Engineer: What is the target, and where does the binder sit?

Analyst: The target is the ribosomal silencing factor RsfS from Tissierellia. A helical minibinder of 91 residues covers a largely hydrophobic patch of its strands, along with a neighbouring loop and helical surface. All structures and binding effects here are computed rather than measured, however plausible they look.

Engineer: The target sequence is: MEKVELTGKLKIIDQSAEAKGGADIQVLDIRQMTSIADYFVIVSGNSTPQLNAIAEEIEDNMAEAGYETYHHEGNGMSRWIVLDYGDIIVHIFHREMREFYNLERLWTQDFKEETE

The starting binder is: MSQAERVRALTRRGIKLVKKGRKELKRVYGDKPLTDMETYYFLAVYIFKKLEGENPKDAFIAILYVFSGAMVLKLRGIPIDEKNLRKILFN

The first round is Tyr65→Ile, in the binder's third helix. The tyrosine lies against target Ile30, Met33, Thr34 and Phe40. What happens?

Analyst: The predicted gain is large, and this variant becomes the baseline, the design to beat. Ile65 keeps only target Thr34 and Phe40, but the pose shifts. Binder Gln3 and Ala4 reach target Met33 and Gln32, and binder Leu89 gains a backbone-to-backbone hydrogen bond with target Ser35, while some contact with target Phe100 and Tyr101 disappears. The smaller side chain probably lets the binder settle against the loop.

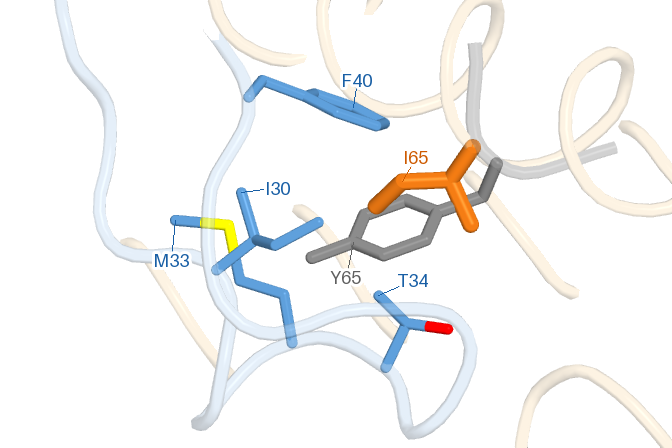
Tyr65→Ile, with the old side chain gray, the new one orange, and target Ile30, Met33, Thr34 and Phe40 blue. The close-ups each come from a single predicted structure, whose polar contacts are dashed; the description keeps to bonds found in a majority of the models.

Engineer: With Ile65 carried forward, what about Lys50→Tyr in the second helix? The lysine has no steady target contact.

Analyst: It scores level with the baseline. The tyrosine finds no partner either, and changes elsewhere, including a lost salt bridge between binder Lys74 and target Glu73, have no evident net effect.

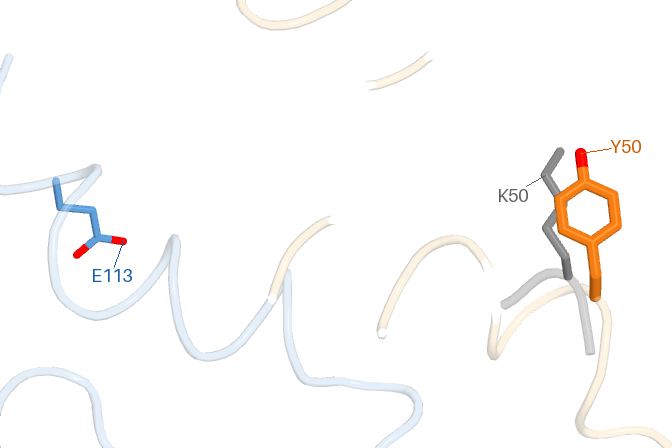
Lys50→Tyr, with target Glu113.

Engineer: Phe48→Ala removes a second-helix ring that rests on target Phe100. How does that fare?

Analyst: The predicted effect is neutral. Alanine still touches Phe100, which suggests the ring is dispensable here.

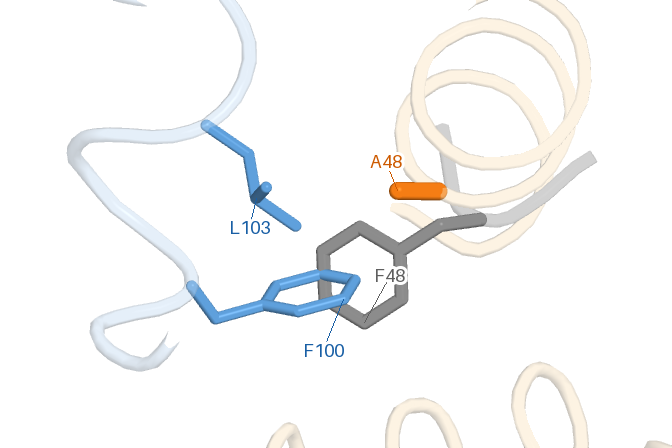
Phe48→Ala, with target Phe100 and Leu103.

Engineer: And Phe42→Thr, in the same helix, where the phenylalanine touches target Phe111?

Analyst: It is expected neither to help nor to hurt. Threonine makes no lasting contact, so that interaction outside the main site probably contributes little.

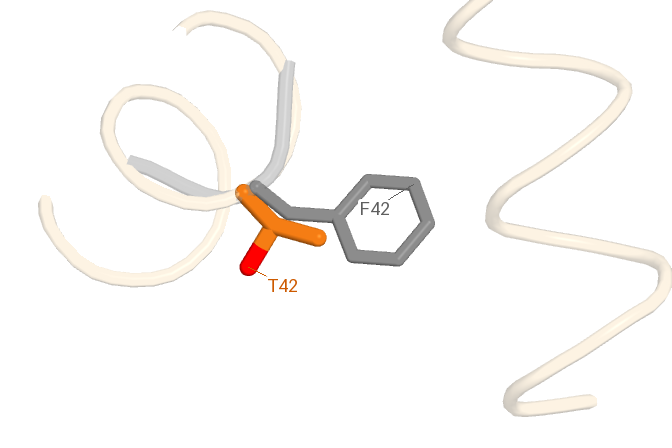
Phe42→Thr, with the old binder laid onto the new pose and no target residue close enough to draw.

Engineer: Binder Tyr46, also in that helix, has no regular partner on the target. What does Tyr46→Phe do?

Analyst: It scores about the same as the baseline. Without its hydroxyl, the ring meets target Trp107, but this peripheral contact seems to add little.

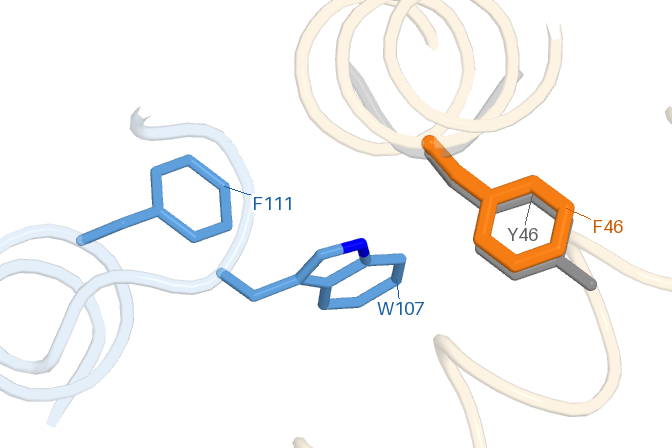
Tyr46→Phe, with target Trp107 and Phe111.

Engineer: Glu24→Leu replaces a first-helix charge that makes no steady target contact. What is the result?

Analyst: No real change is predicted. Leucine reaches target Phe111 and Glu114, and the binder's second helix adds contacts with target Phe100 and Glu104. The contacts don't explain why this brings no gain.

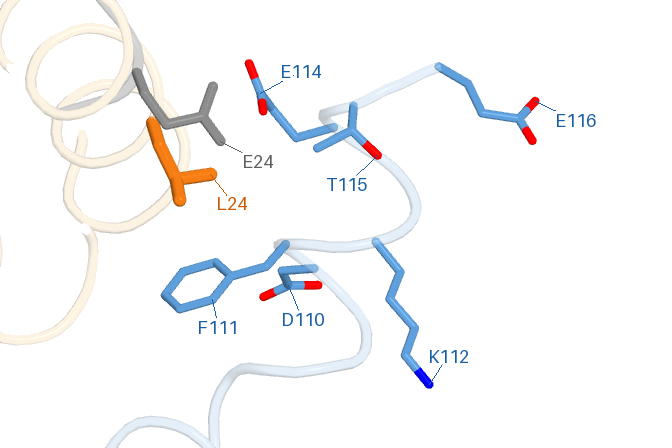
Glu24→Leu, with target residues including Phe111 and Glu114.

Engineer: What about Leu89→Phe in the fourth helix? The leucine sits against target Ile36 and has backbone hydrogen bonds with target Thr34 and Ser35.

Analyst: The predicted loss is large, so leucine stays. Phenylalanine keeps the links to Ser35 and Ile36, but the bond to Thr34 goes and the pose shifts. The bulky, rigid ring may keep the binder's backbone from lining up with the loop.

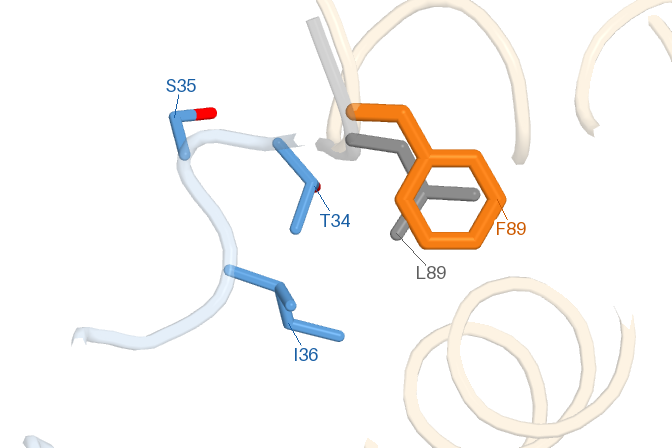
Leu89→Phe, with target Thr34, Ser35 and Ile36.

Engineer: What about Tyr41→Ile in the second helix? The tyrosine lies against target Met97 and Leu106.

Analyst: It scores above the baseline, so the new baseline carries both Ile41 and Ile65. Isoleucine keeps Met97 and trades Leu106 for target Trp80, which binder Ala44 stops touching. Binder Tyr40 also meets target Glu73. A compact aliphatic side chain probably fits the nonpolar surface at Trp80 and Met97 better than a long ring with a polar tip.

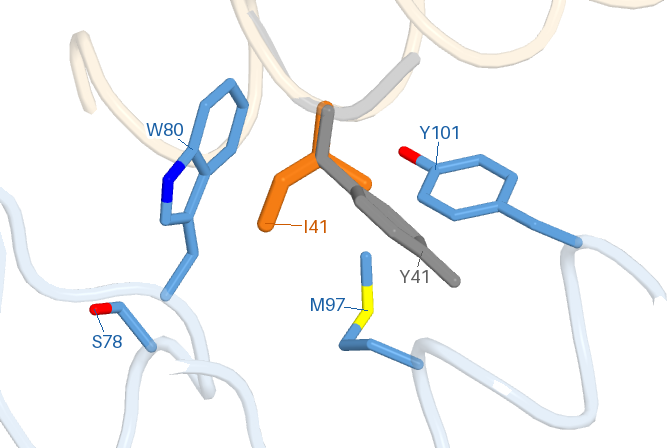
Tyr41→Ile, with the old binder laid onto the new pose, beside target Ser78, Trp80, Met97 and Tyr101.

Engineer: Binder Glu54 sits in a loop, with no steady target contact. How does Glu54→Asp compare?

Analyst: The predicted effect is neutral. Aspartate keeps the charge and likewise has no partner. Binder Ala44 picks up target Tyr101, without apparent benefit.

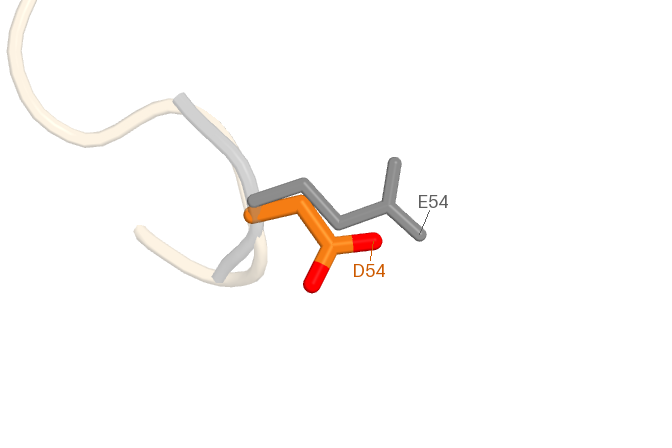
Glu54→Asp, with no target residue close enough to draw.

Engineer: And Glu54→Leu, which removes that charge?

Analyst: It scores level with the baseline. Leucine doesn't engage the target either, so the charge seems unimportant to predicted binding.

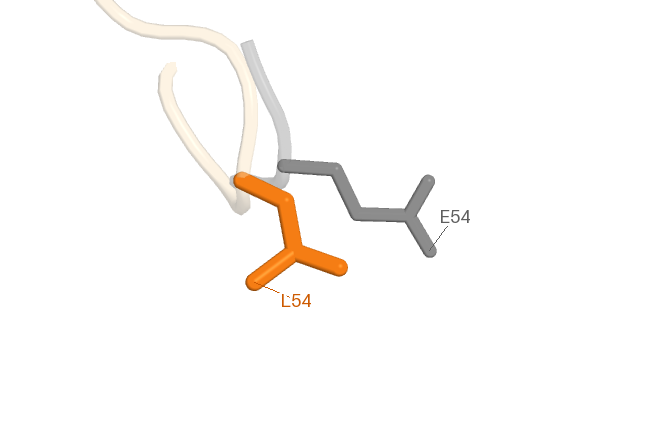
Glu54→Leu, with no target residue near enough to show.

Engineer: Does Glu54→Met, with its longer, flexible hydrophobic chain, behave differently?

Analyst: Neither gain nor loss is predicted. Methionine also forms no stable contact, so this position probably lies outside the working interface.

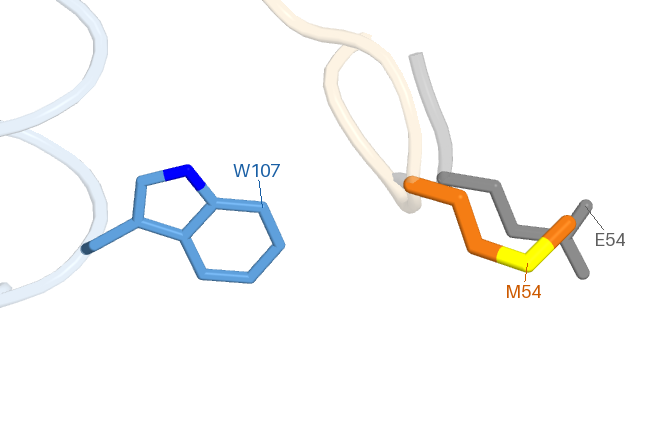
Glu54→Met, with target Trp107.

Engineer: Binder Ile88, in the fourth helix, touches target Ile36 and has a backbone hydrogen bond to target Ser35. What comes of Ile88→Met?

Analyst: It roughly matches the baseline. Methionine preserves both interactions, although binder Lys74 loses its salt bridge to target Glu73. Either hydrophobic side chain appears able to cover Ile36.

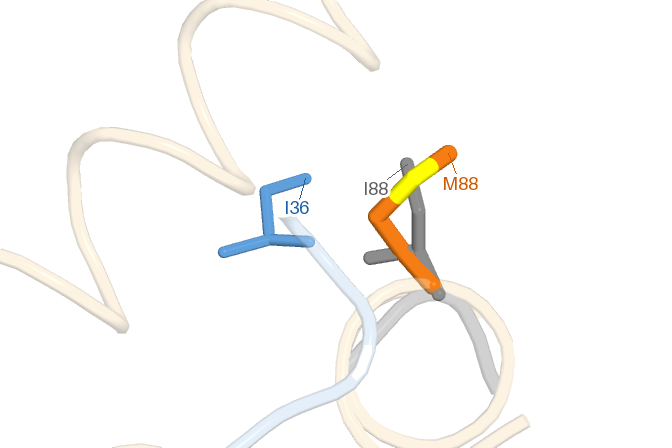
Ile88→Met, with target Ile36.

Engineer: Phe90→Asn puts a polar group in the same helix, where the ring only grazes target Met33 and Ser35. Does it matter?

Analyst: The expected effect is negligible. Asparagine just brushes Ser35. Binder Leu89 and Asn91 each lose a hydrogen bond to that serine, and binder Lys74 loses its salt bridge. Leu89 keeps its backbone-to-backbone pairing with Ser35 and its bond to target Thr34, which may be enough.

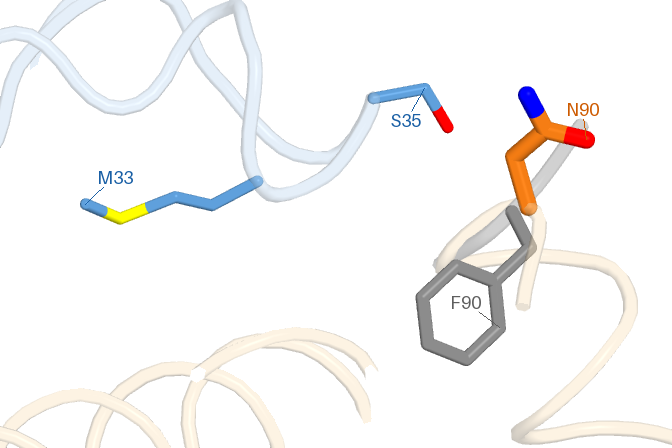
Phe90→Asn, with target Met33 and Ser35.

Engineer: In the first helix, binder Gln3 leans on target Met33. How does Gln3→Trp do?

Analyst: It scores about the same. Tryptophan keeps that contact, and binder Ile65 now touches Met33 too. Binder Val7 and Arg8 already cover this methionine, so extra bulk may be redundant.

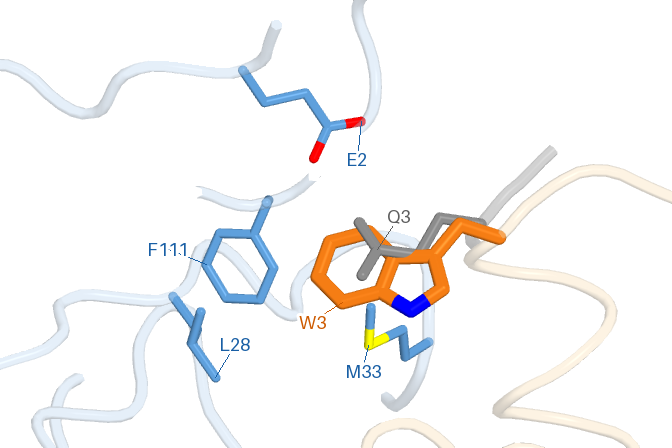
Gln3→Trp, with target Glu2, Leu28, Met33 and Phe111.

Engineer: Binder Ile41 rests against target Trp80 and Met97. What if Ile41→Leu moves its branch point?

Analyst: The predicted effect is neutral. Leucine reaches the same partners, so the exact branching seems unimportant.

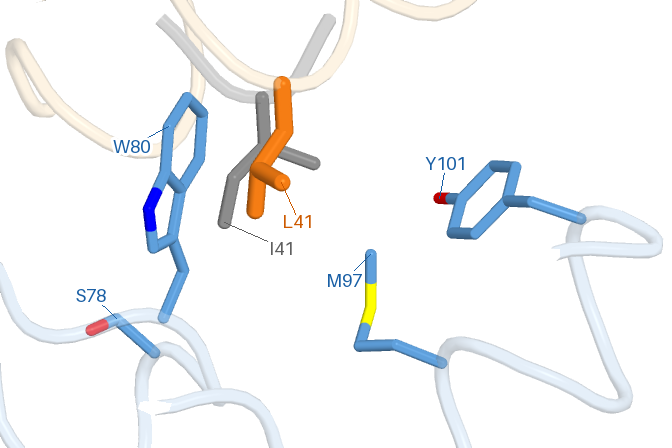
Ile41→Leu, with target Ser78, Trp80, Met97 and Tyr101.

Engineer: And Ile41→Val, which shortens the side chain facing those partners?

Analyst: It also scores level, and isoleucine stays. Valine still touches target Trp80 and Met97. All three aliphatic residues reach Trp80 where tyrosine does not, which may be their shared advantage.

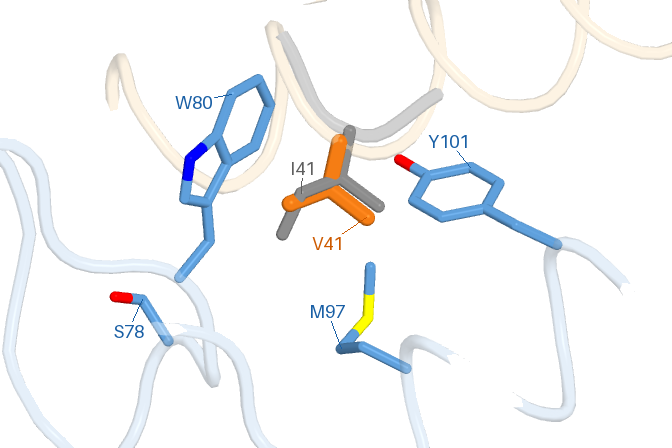
Ile41→Val, with target Ser78, Trp80, Met97 and Tyr101.

Engineer: This round applies Leu89→Phe to the baseline containing Ile41. The leucine still touches target Ile36 and has its backbone bonds to target Thr34 and Ser35. What happens here?

Analyst: The substitution is expected to hurt badly, and it is dropped. Phenylalanine retains Ile36 but loses the hydrogen bonds to both Thr34 and Ser35, and binder Asn91 lets go of Ser35 as well. Both rounds with this ring lose the Thr34 bond, suggesting that a side chain's shape can disturb what the backbone does.

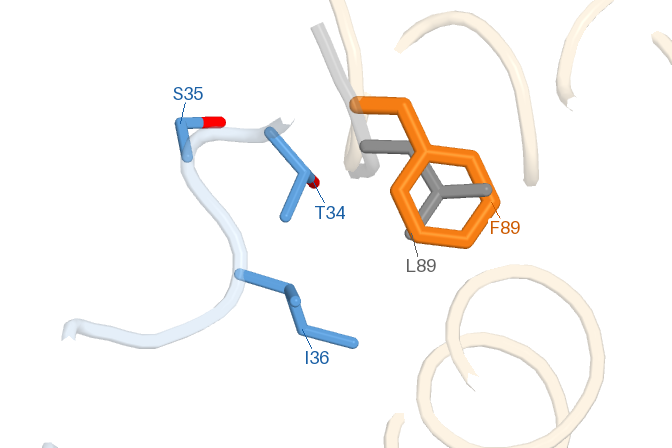
Leu89→Phe in the Ile41 background, with target Thr34, Ser35 and Ile36.

Engineer: Which design ranks best overall?

Analyst: The one with Tyr65→Ile and Tyr41→Ile. It scores far above the start, and its interface is predicted with confidence. Its sequence is: MSQAERVRALTRRGIKLVKKGRKELKRVYGDKPLTDMETYIFLAVYIFKKLEGENPKDAFIAILIVFSGAMVLKLRGIPIDEKNLRKILFN

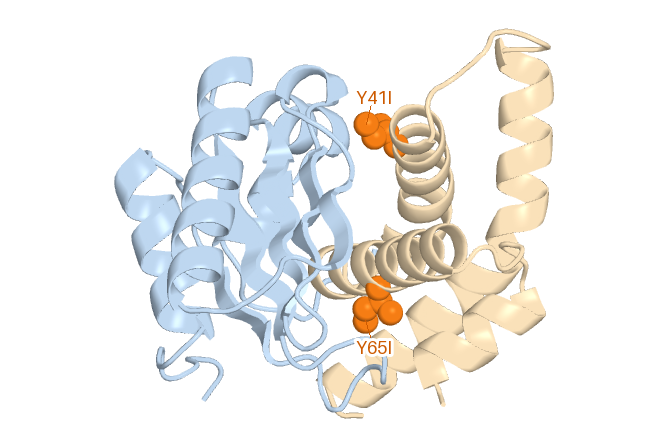
The whole final complex, with the target pale blue, the binder pale orange, and the substituted Ile41 and Ile65 as orange spheres.

Engineer: So what does this target want from a binder?

Analyst: The predictions favor compact aliphatic side chains at two binder positions: isoleucine at 65, against target Thr34 and Phe40, and isoleucine, leucine or valine at 41, against target Trp80 and Met97. They also favor leucine at 89, touching target Ile36 while the backbone bonds to the loop at Thr34 and Ser35.

The modelled core lies on the binder's third helix. Leu64 covers target Phe40, Ile42, His91 and Phe93, binder Phe67 and Met71 meet target Trp80, and binder Ser68 hydrogen bonds to target His91. That suggests a hydrophobic face with one small polar residue, although no substitution tests those positions.

Extra hydrophobic contact at the rim brings no predicted gain, and neither does changing binder positions 50 and 54, which lack steady partners. The side chains to avoid are the aromatics that seem to crowd the fit: tyrosine at binder positions 41 and 65, and phenylalanine at 89.